Antibody Fv variants against a Streptosporangiaceae winged helix-turn-helix domain-containing protein

Target sequence: MSVGLDYDETRPKWRQVYAHVKERIRSGELPPRSKVSEHRLVAEYGVVRDTVRKALRALREDGYVYTEHGIGSFVAEENAWPDD

Starting Fv, with heavy (H:) and light (L:) chains each numbered sequentially: VH: EVQLVQSGAEVKKPGESLKISCKGSGYTSTVGFTGWVRQMPGKGLEWMGVIFSFNGTTRYSPSFQGQVTISADKSISTAYLQWSSLKASDTAMYYCARADHRLRGRGGYYAFDVWGKGTTVTVSS VL: QSVLTQPPSASGTPGQRVTISCSGSSSNLGGKRVYWYQQLPGTAPKLFIYRSTKRASGVPDRFSGSKSGTSASLAISGLRSEDEADYYCAARDSSLLTGVFGTGTKVTVL

All structures and the effects of all substitutions were predicted by computation rather than measured.

Variant 1. Following H:F52H + H:F54N + L:R92M, the Fv was predicted to bind much more weakly than the reference, at this point the starting design. In the reference, two CDR-H2 phenylalanines lay against the target (whose residues carry no prefix here): H:F52 on S27, G28 and E29, and H:F54 on H20, R24 and Y45. In CDR-L3, L:R92 rested on P32 and formed a salt bridge with E78. The variant could not be placed reliably on the target. Making both rings' positions more polar and removing a charge partner could each have contributed.

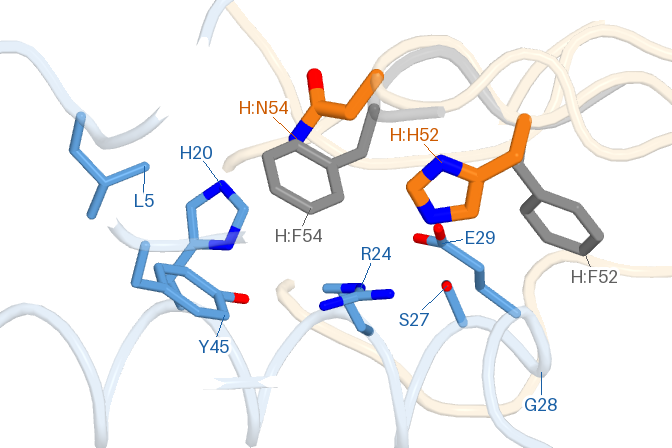
H:F52H + H:F54N laid onto the earlier pose, with old side chains in gray, new ones in orange and target residues, including H20, R24, S27, E29 and Y45, in blue. Dashes in these pictures mark polar contacts in a single prediction; the description keeps to bonds found in a majority of the models.

Variant 2. With H:F33L + H:G108P + L:R51G, modelled binding dropped. H:F33 in CDR-H1 had leaned on S27, H:G108 in CDR-H3 had grazed R26 and S27, and L:R51 in CDR-L2 had formed a salt bridge with D83. No dependable pose emerged. Glycine cannot pair with the target's acidic tail, and proline may have constrained CDR-H3, but these effects could not be separated.

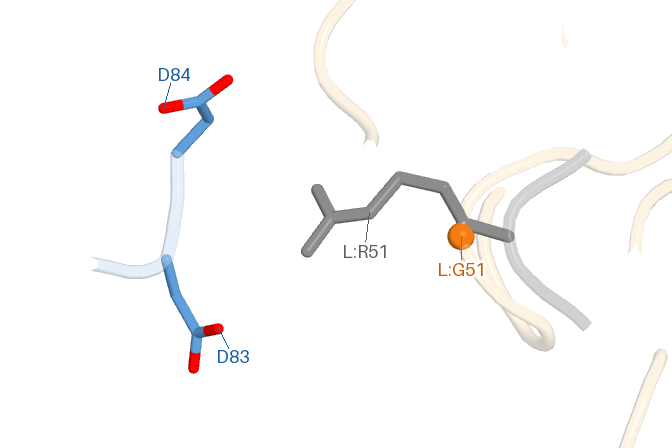
L:R51G with target residues D83 and D84.

Variant 3. Versus the reference, H:F52N + H:F54S was probably a far weaker binder. Its position on the target was uncertain. Only the two CDR-H2 rings had changed, which suggested that at least one was needed. Small polar side chains offer little surface to cover either the S27 to E29 stretch or the helical patch of H20, R24 and Y45.

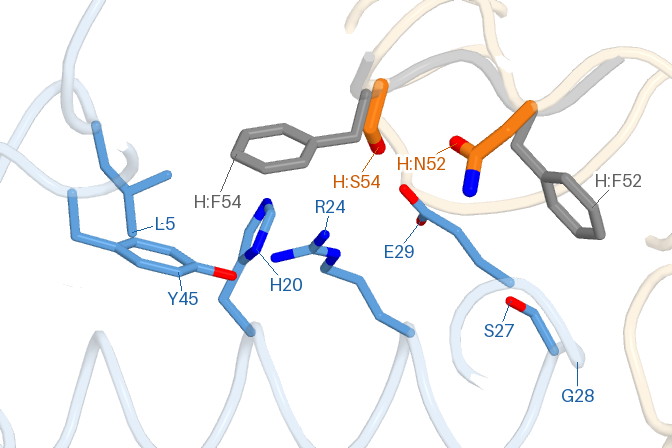
H:F52N + H:F54S laid onto the earlier pose, with target residues including H20, R24, S27, E29 and Y45.

Variant 4. Following H:F52L + H:G105S + L:G31D, the Fv was expected to bind much more weakly. H:G105 in CDR-H3 had only brushed E23 and R26, and L:G31 in CDR-L1 had made no lasting contact. The prediction did not settle on a pose. Leucine kept position H:52 hydrophobic, so the flat shape of phenylalanine may have mattered against S27, G28 and E29, although replacing the glycines could also have disturbed their loops.

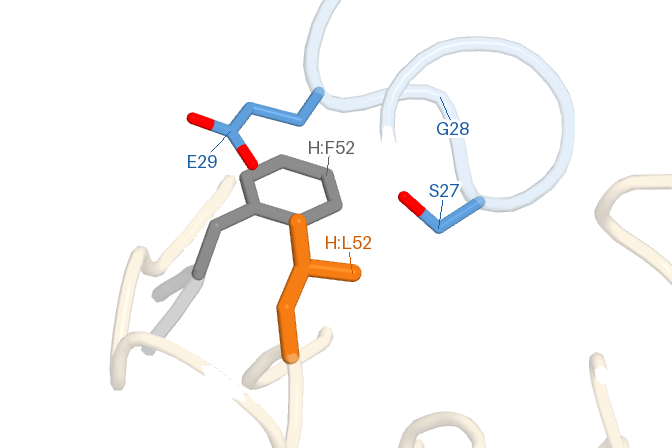
H:F52L with target residues S27, G28 and E29.

Variant 5. With H:F54E + H:R106K + L:R51K, binding fell sharply in the model. H:R106 in CDR-H3 had lain against D84, and L:R51 had paired with D83; both substitutions kept the positive charge. The more drastic change put a carboxylate in place of the H:F54 ring, near the target's acidic E29 and E44. Lost packing and charge repulsion were plausible causes, but there was no trustworthy pose to check them against.

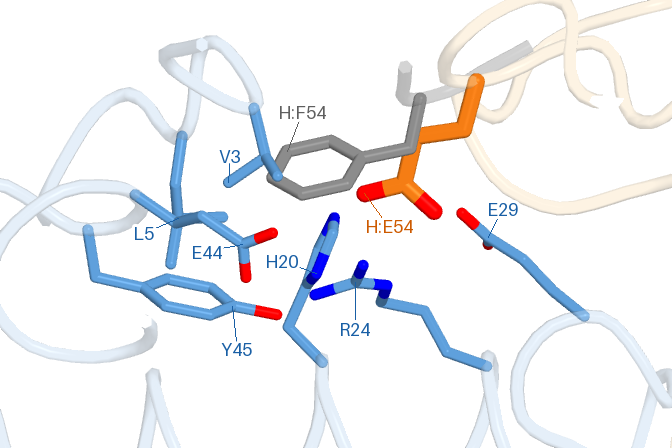
H:F54E with target residues including H20, R24, E29, E44 and Y45.

Variant 6. Versus the reference, H:H101F + H:Y109S was probably about as good a binder. In CDR-H3, H:H101 had lacked a steady contact, whereas the new phenylalanine settled against S27. H:Y109 had touched G28 and made a backbone-to-backbone hydrogen bond with S27; the serine bonded to the R26 backbone instead. A gain at one position may have offset a loss at the other, or both may have mattered little. The reference was kept.

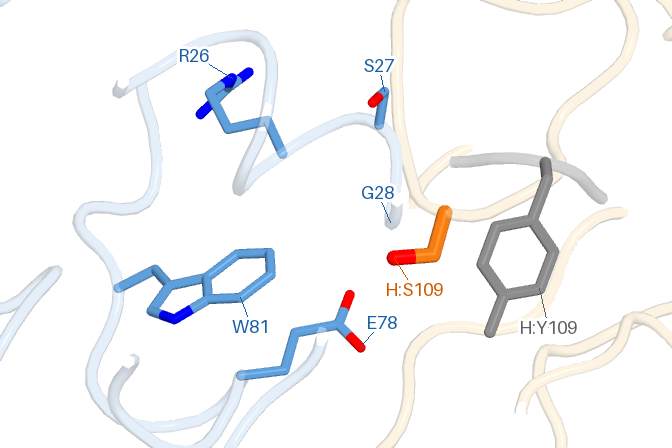
H:Y109S, with the old binder laid onto the new pose and target residues including R26, S27 and G28.

Variant 7. Following H:F54A + H:G105T + H:Y109Q, the Fv was predicted to bind more weakly. Alanine removed the ring that had covered H20, R24 and Y45, threonine added bulk near E23 and R26, and glutamine replaced the tyrosine beside S27 and G28. The new contacts could not be assigned with confidence. Since H:Y109 had been replaced in variant 6 without a net cost, the other two substitutions seemed the likelier causes.

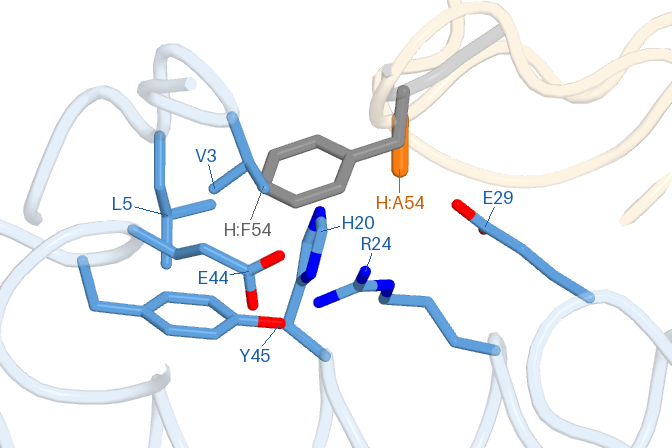
H:F54A with target residues including H20, R24 and Y45.

Variant 8. With H:F52K + H:R106N + L:K32N, computed binding dropped steeply. A flexible, charged lysine replaced the ring on S27, G28 and E29. Two positive charges also disappeared near acidic target residues: H:R106 beside D84, and L:K32 in CDR-L1, which had just reached E78. No reliable pose was found, and either the lost ring or the lost charges could have been responsible.

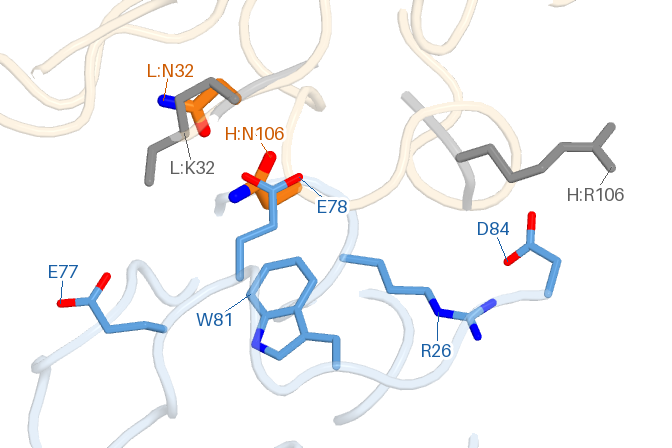
H:R106N + L:K32N laid onto the earlier pose, with target residues including E78 and D84.

Variant 9. Versus the reference, H:V31R + H:N55S + L:R51K was probably a far stronger binder. In CDR-H1, H:V31 had rested on H20 and E23; arginine kept the H20 contact and formed a salt bridge with E23, a natural fit for an acid on a helix surface. In CDR-H2, H:S55 kept the hydrogen bond that H:N55 had made to E29 and added another from its backbone. L:K51 gave up the D83 salt bridge for a hydrogen bond to the D84 backbone.

The pose also shifted. H:T30 reached the target's L5, and H:Y109 came to lie on E23 and R26, while H:F52, H:R59 and H:Y109 lost their contacts with G28. The added polar bonds were a plausible source of the gain, though no substitution was tested alone. This variant became the reference, with all three substitutions carried forward.

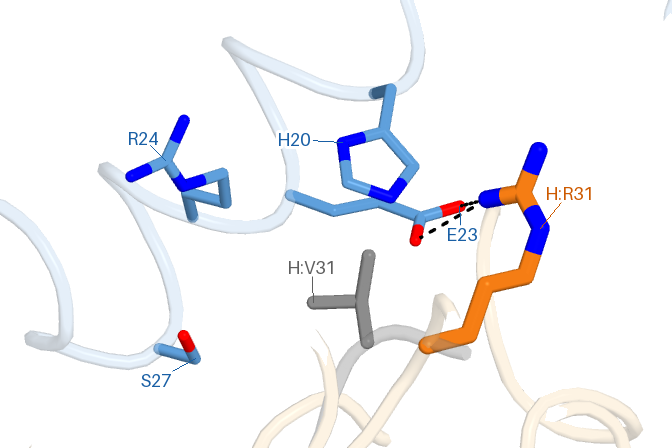
H:V31R with target residues H20, E23, R24 and S27.

Variant 10. Following H:H101F + H:R102S, the Fv was predicted to bind more strongly. Neither original CDR-H3 residue had held a steady contact. H:F101 now lay across E23 and S27, while H:S102 still made no regular contact. Elsewhere, H:R31 left H20, H:F52 left S27, and H:R104 lost a salt bridge with E23. The added ring against the helix may have outweighed these losses. However, H:H101F had brought no net gain in variant 6, with a different partner and background, and an indirect effect of H:R102S remained possible. Both substitutions were carried into the new reference.

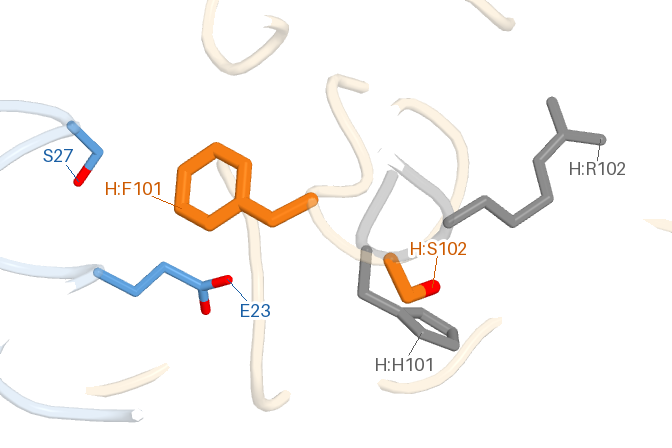
H:H101F + H:R102S with target residues E23 and S27.

Variant 11. With H:F54S + L:K32P, binding fell sharply in the model. In the current reference, H:F54 covered H20, R24, E44 and Y45, and L:K32 formed a salt bridge with E78. The serine touched R24 and hydrogen-bonded to H20 and E29, but did not reach E44 or Y45. The proline touched E78 with no charge to offer it. The pose moved: H:F52 regained S27, H:S55 lost its backbone bond to E29, and H:F101 left E23. The new hydrogen bonds apparently did not make up for the lost ring and salt bridge.

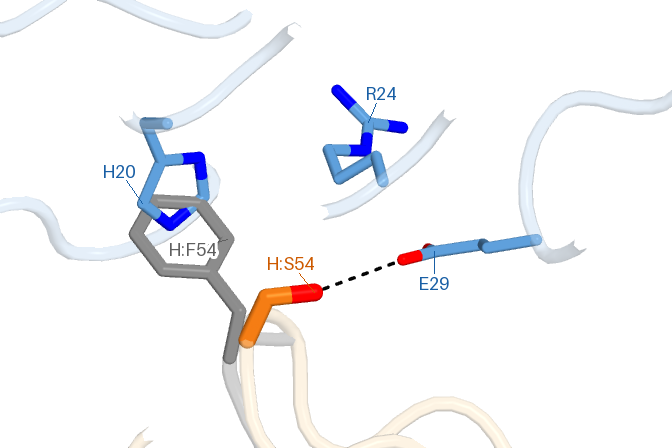
H:F54S, with the old binder laid onto the new pose and target residues H20, R24 and E29.

Variant 12. Versus the reference, H:R59F + H:F101N was probably a much weaker binder. H:R59 in CDR-H2 had lain on P31 and hydrogen-bonded to the E29 backbone. Phenylalanine touched both residues but has no side-chain donor for that bond. H:N101 only grazed E23, where the ring had covered E23 and S27. The loop thus lost a polar partner and the helix a nonpolar one, and either loss could have accounted for the drop.

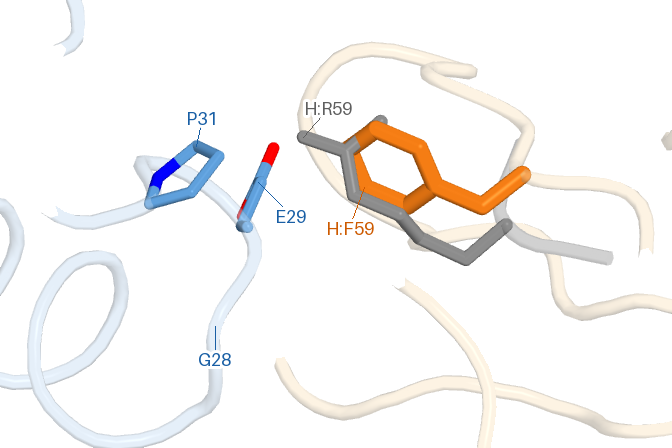
H:R59F with target residues G28, E29 and P31.

Variant 13. Following H:R31V + H:F33G, the Fv was expected to bind much more weakly. The restored valine lay on H20 and E23, as in the starting design, but the E23 salt bridge was gone, and H:F101 also lost touch with E23. This supported a role for the arginine without proving it. Neither H:F33 in the reference nor the new glycine made a steady target contact, but removing that ring may have loosened the surrounding loops.

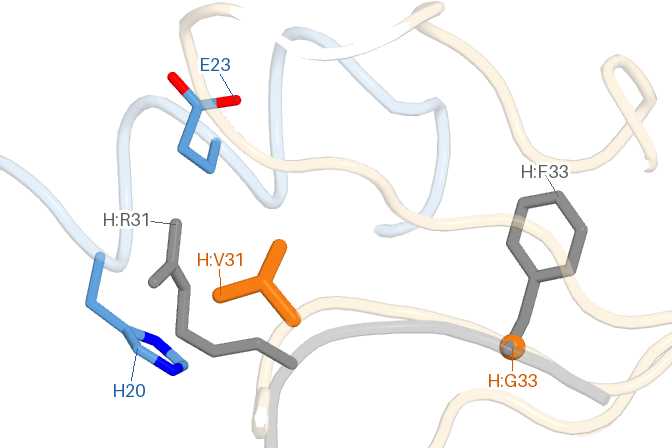
H:R31V + H:F33G with target residues H20 and E23.

Variant 14. With H:F54V + H:F101N + L:L97F, predicted binding dropped by a large margin. The rings covering the H20, R24, E44 and Y45 patch and the E23 and S27 pair were removed together, while a bulkier side chain replaced L:L97, the CDR-L3 contact with P31. The binding mode was left unresolved. Valine, though hydrophobic, may have been too short to span the patch, but the other substitutions clouded that reading.

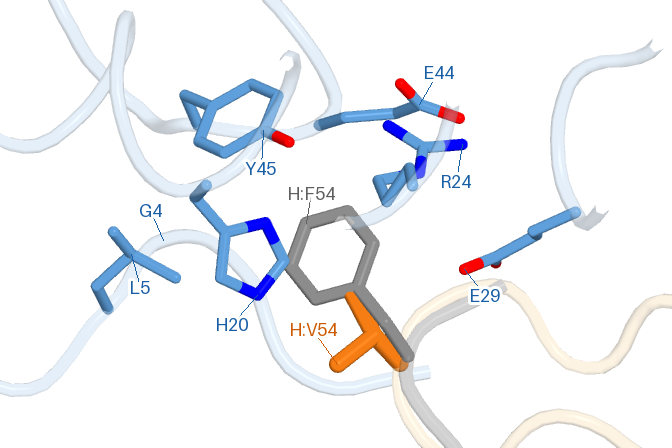
H:F54V laid onto the earlier pose, with target residues including H20, R24, E44 and Y45.

Variant 15. Versus the reference, H:F52H + L:S94H was probably a far weaker binder. H:F52 had rested on E29, and the histidine touched both E29 and S27. Position L:94 in CDR-L3 only skimmed E78, before and after. H:F33 gained a contact with S27, while H:R59 lost its hydrogen bond to the E29 backbone. These modest changes did not explain the size of the drop well, though a more polar ring at H:52 may have unsettled the contacts around E29.

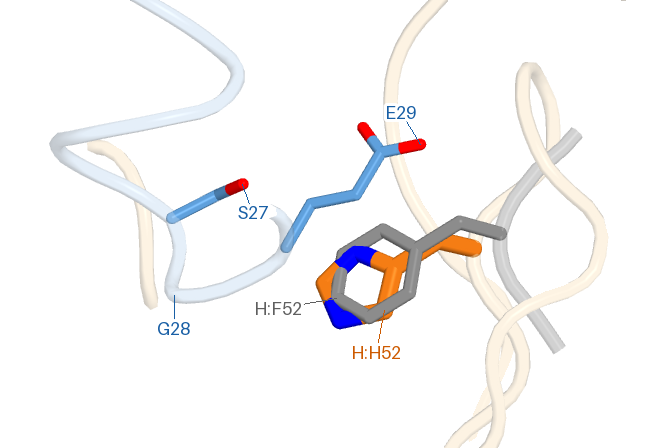
H:F52H with target residues S27, G28 and E29.

The best design overall was variant 10, which carried H:V31R + H:N55S + H:H101F + H:R102S + L:R51K. It had a confidently modelled interface and was predicted to bind far more strongly than the starting design.

Final sequence: VH: EVQLVQSGAEVKKPGESLKISCKGSGYTSTRGFTGWVRQMPGKGLEWMGVIFSFSGTTRYSPSFQGQVTISADKSISTAYLQWSSLKASDTAMYYCARADFSLRGRGGYYAFDVWGKGTTVTVSS VL: QSVLTQPPSASGTPGQRVTISCSGSSSNLGGKRVYWYQQLPGTAPKLFIYKSTKRASGVPDRFSGSKSGTSASLAISGLRSEDEADYYCAARDSSLLTGVFGTGTKVTVL

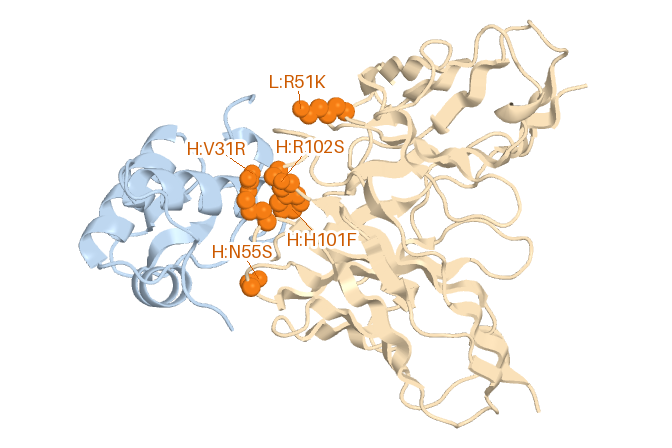
The whole final complex, with the target in pale blue, the binder in pale orange and side chains that differ from the start as orange spheres.

The predictions favored aromatic side chains against the target's helices and the adjoining loop: H:F54 on H20, R24, E44 and Y45, H:F52 on E29, and H:F101 across E23 and S27. H:Y109 and H:Y110 added packing around S27, although H:Y109 appeared replaceable in the starting background. The favored polar partners were positive side chains facing the helical glutamates, with H:R31 at E23 and both L:K32 and L:R92 at E78. The target's loop was best served by hydrogen bonds from H:S55 to E29 and from H:R59 to its backbone, with L:L97 resting on P31.

The clearest thing to avoid was replacing H:F52 or H:F54: every variant that did so fared worse, whether the new side chain was small, aliphatic, polar or charged. Variants that removed the H:F101 ring, the H:R59 donor or the charges facing E23 and E78 were also disfavored. Because substitutions always came in groups, these preferences were inferred from recurring patterns and contacts, and no single position's contribution was isolated.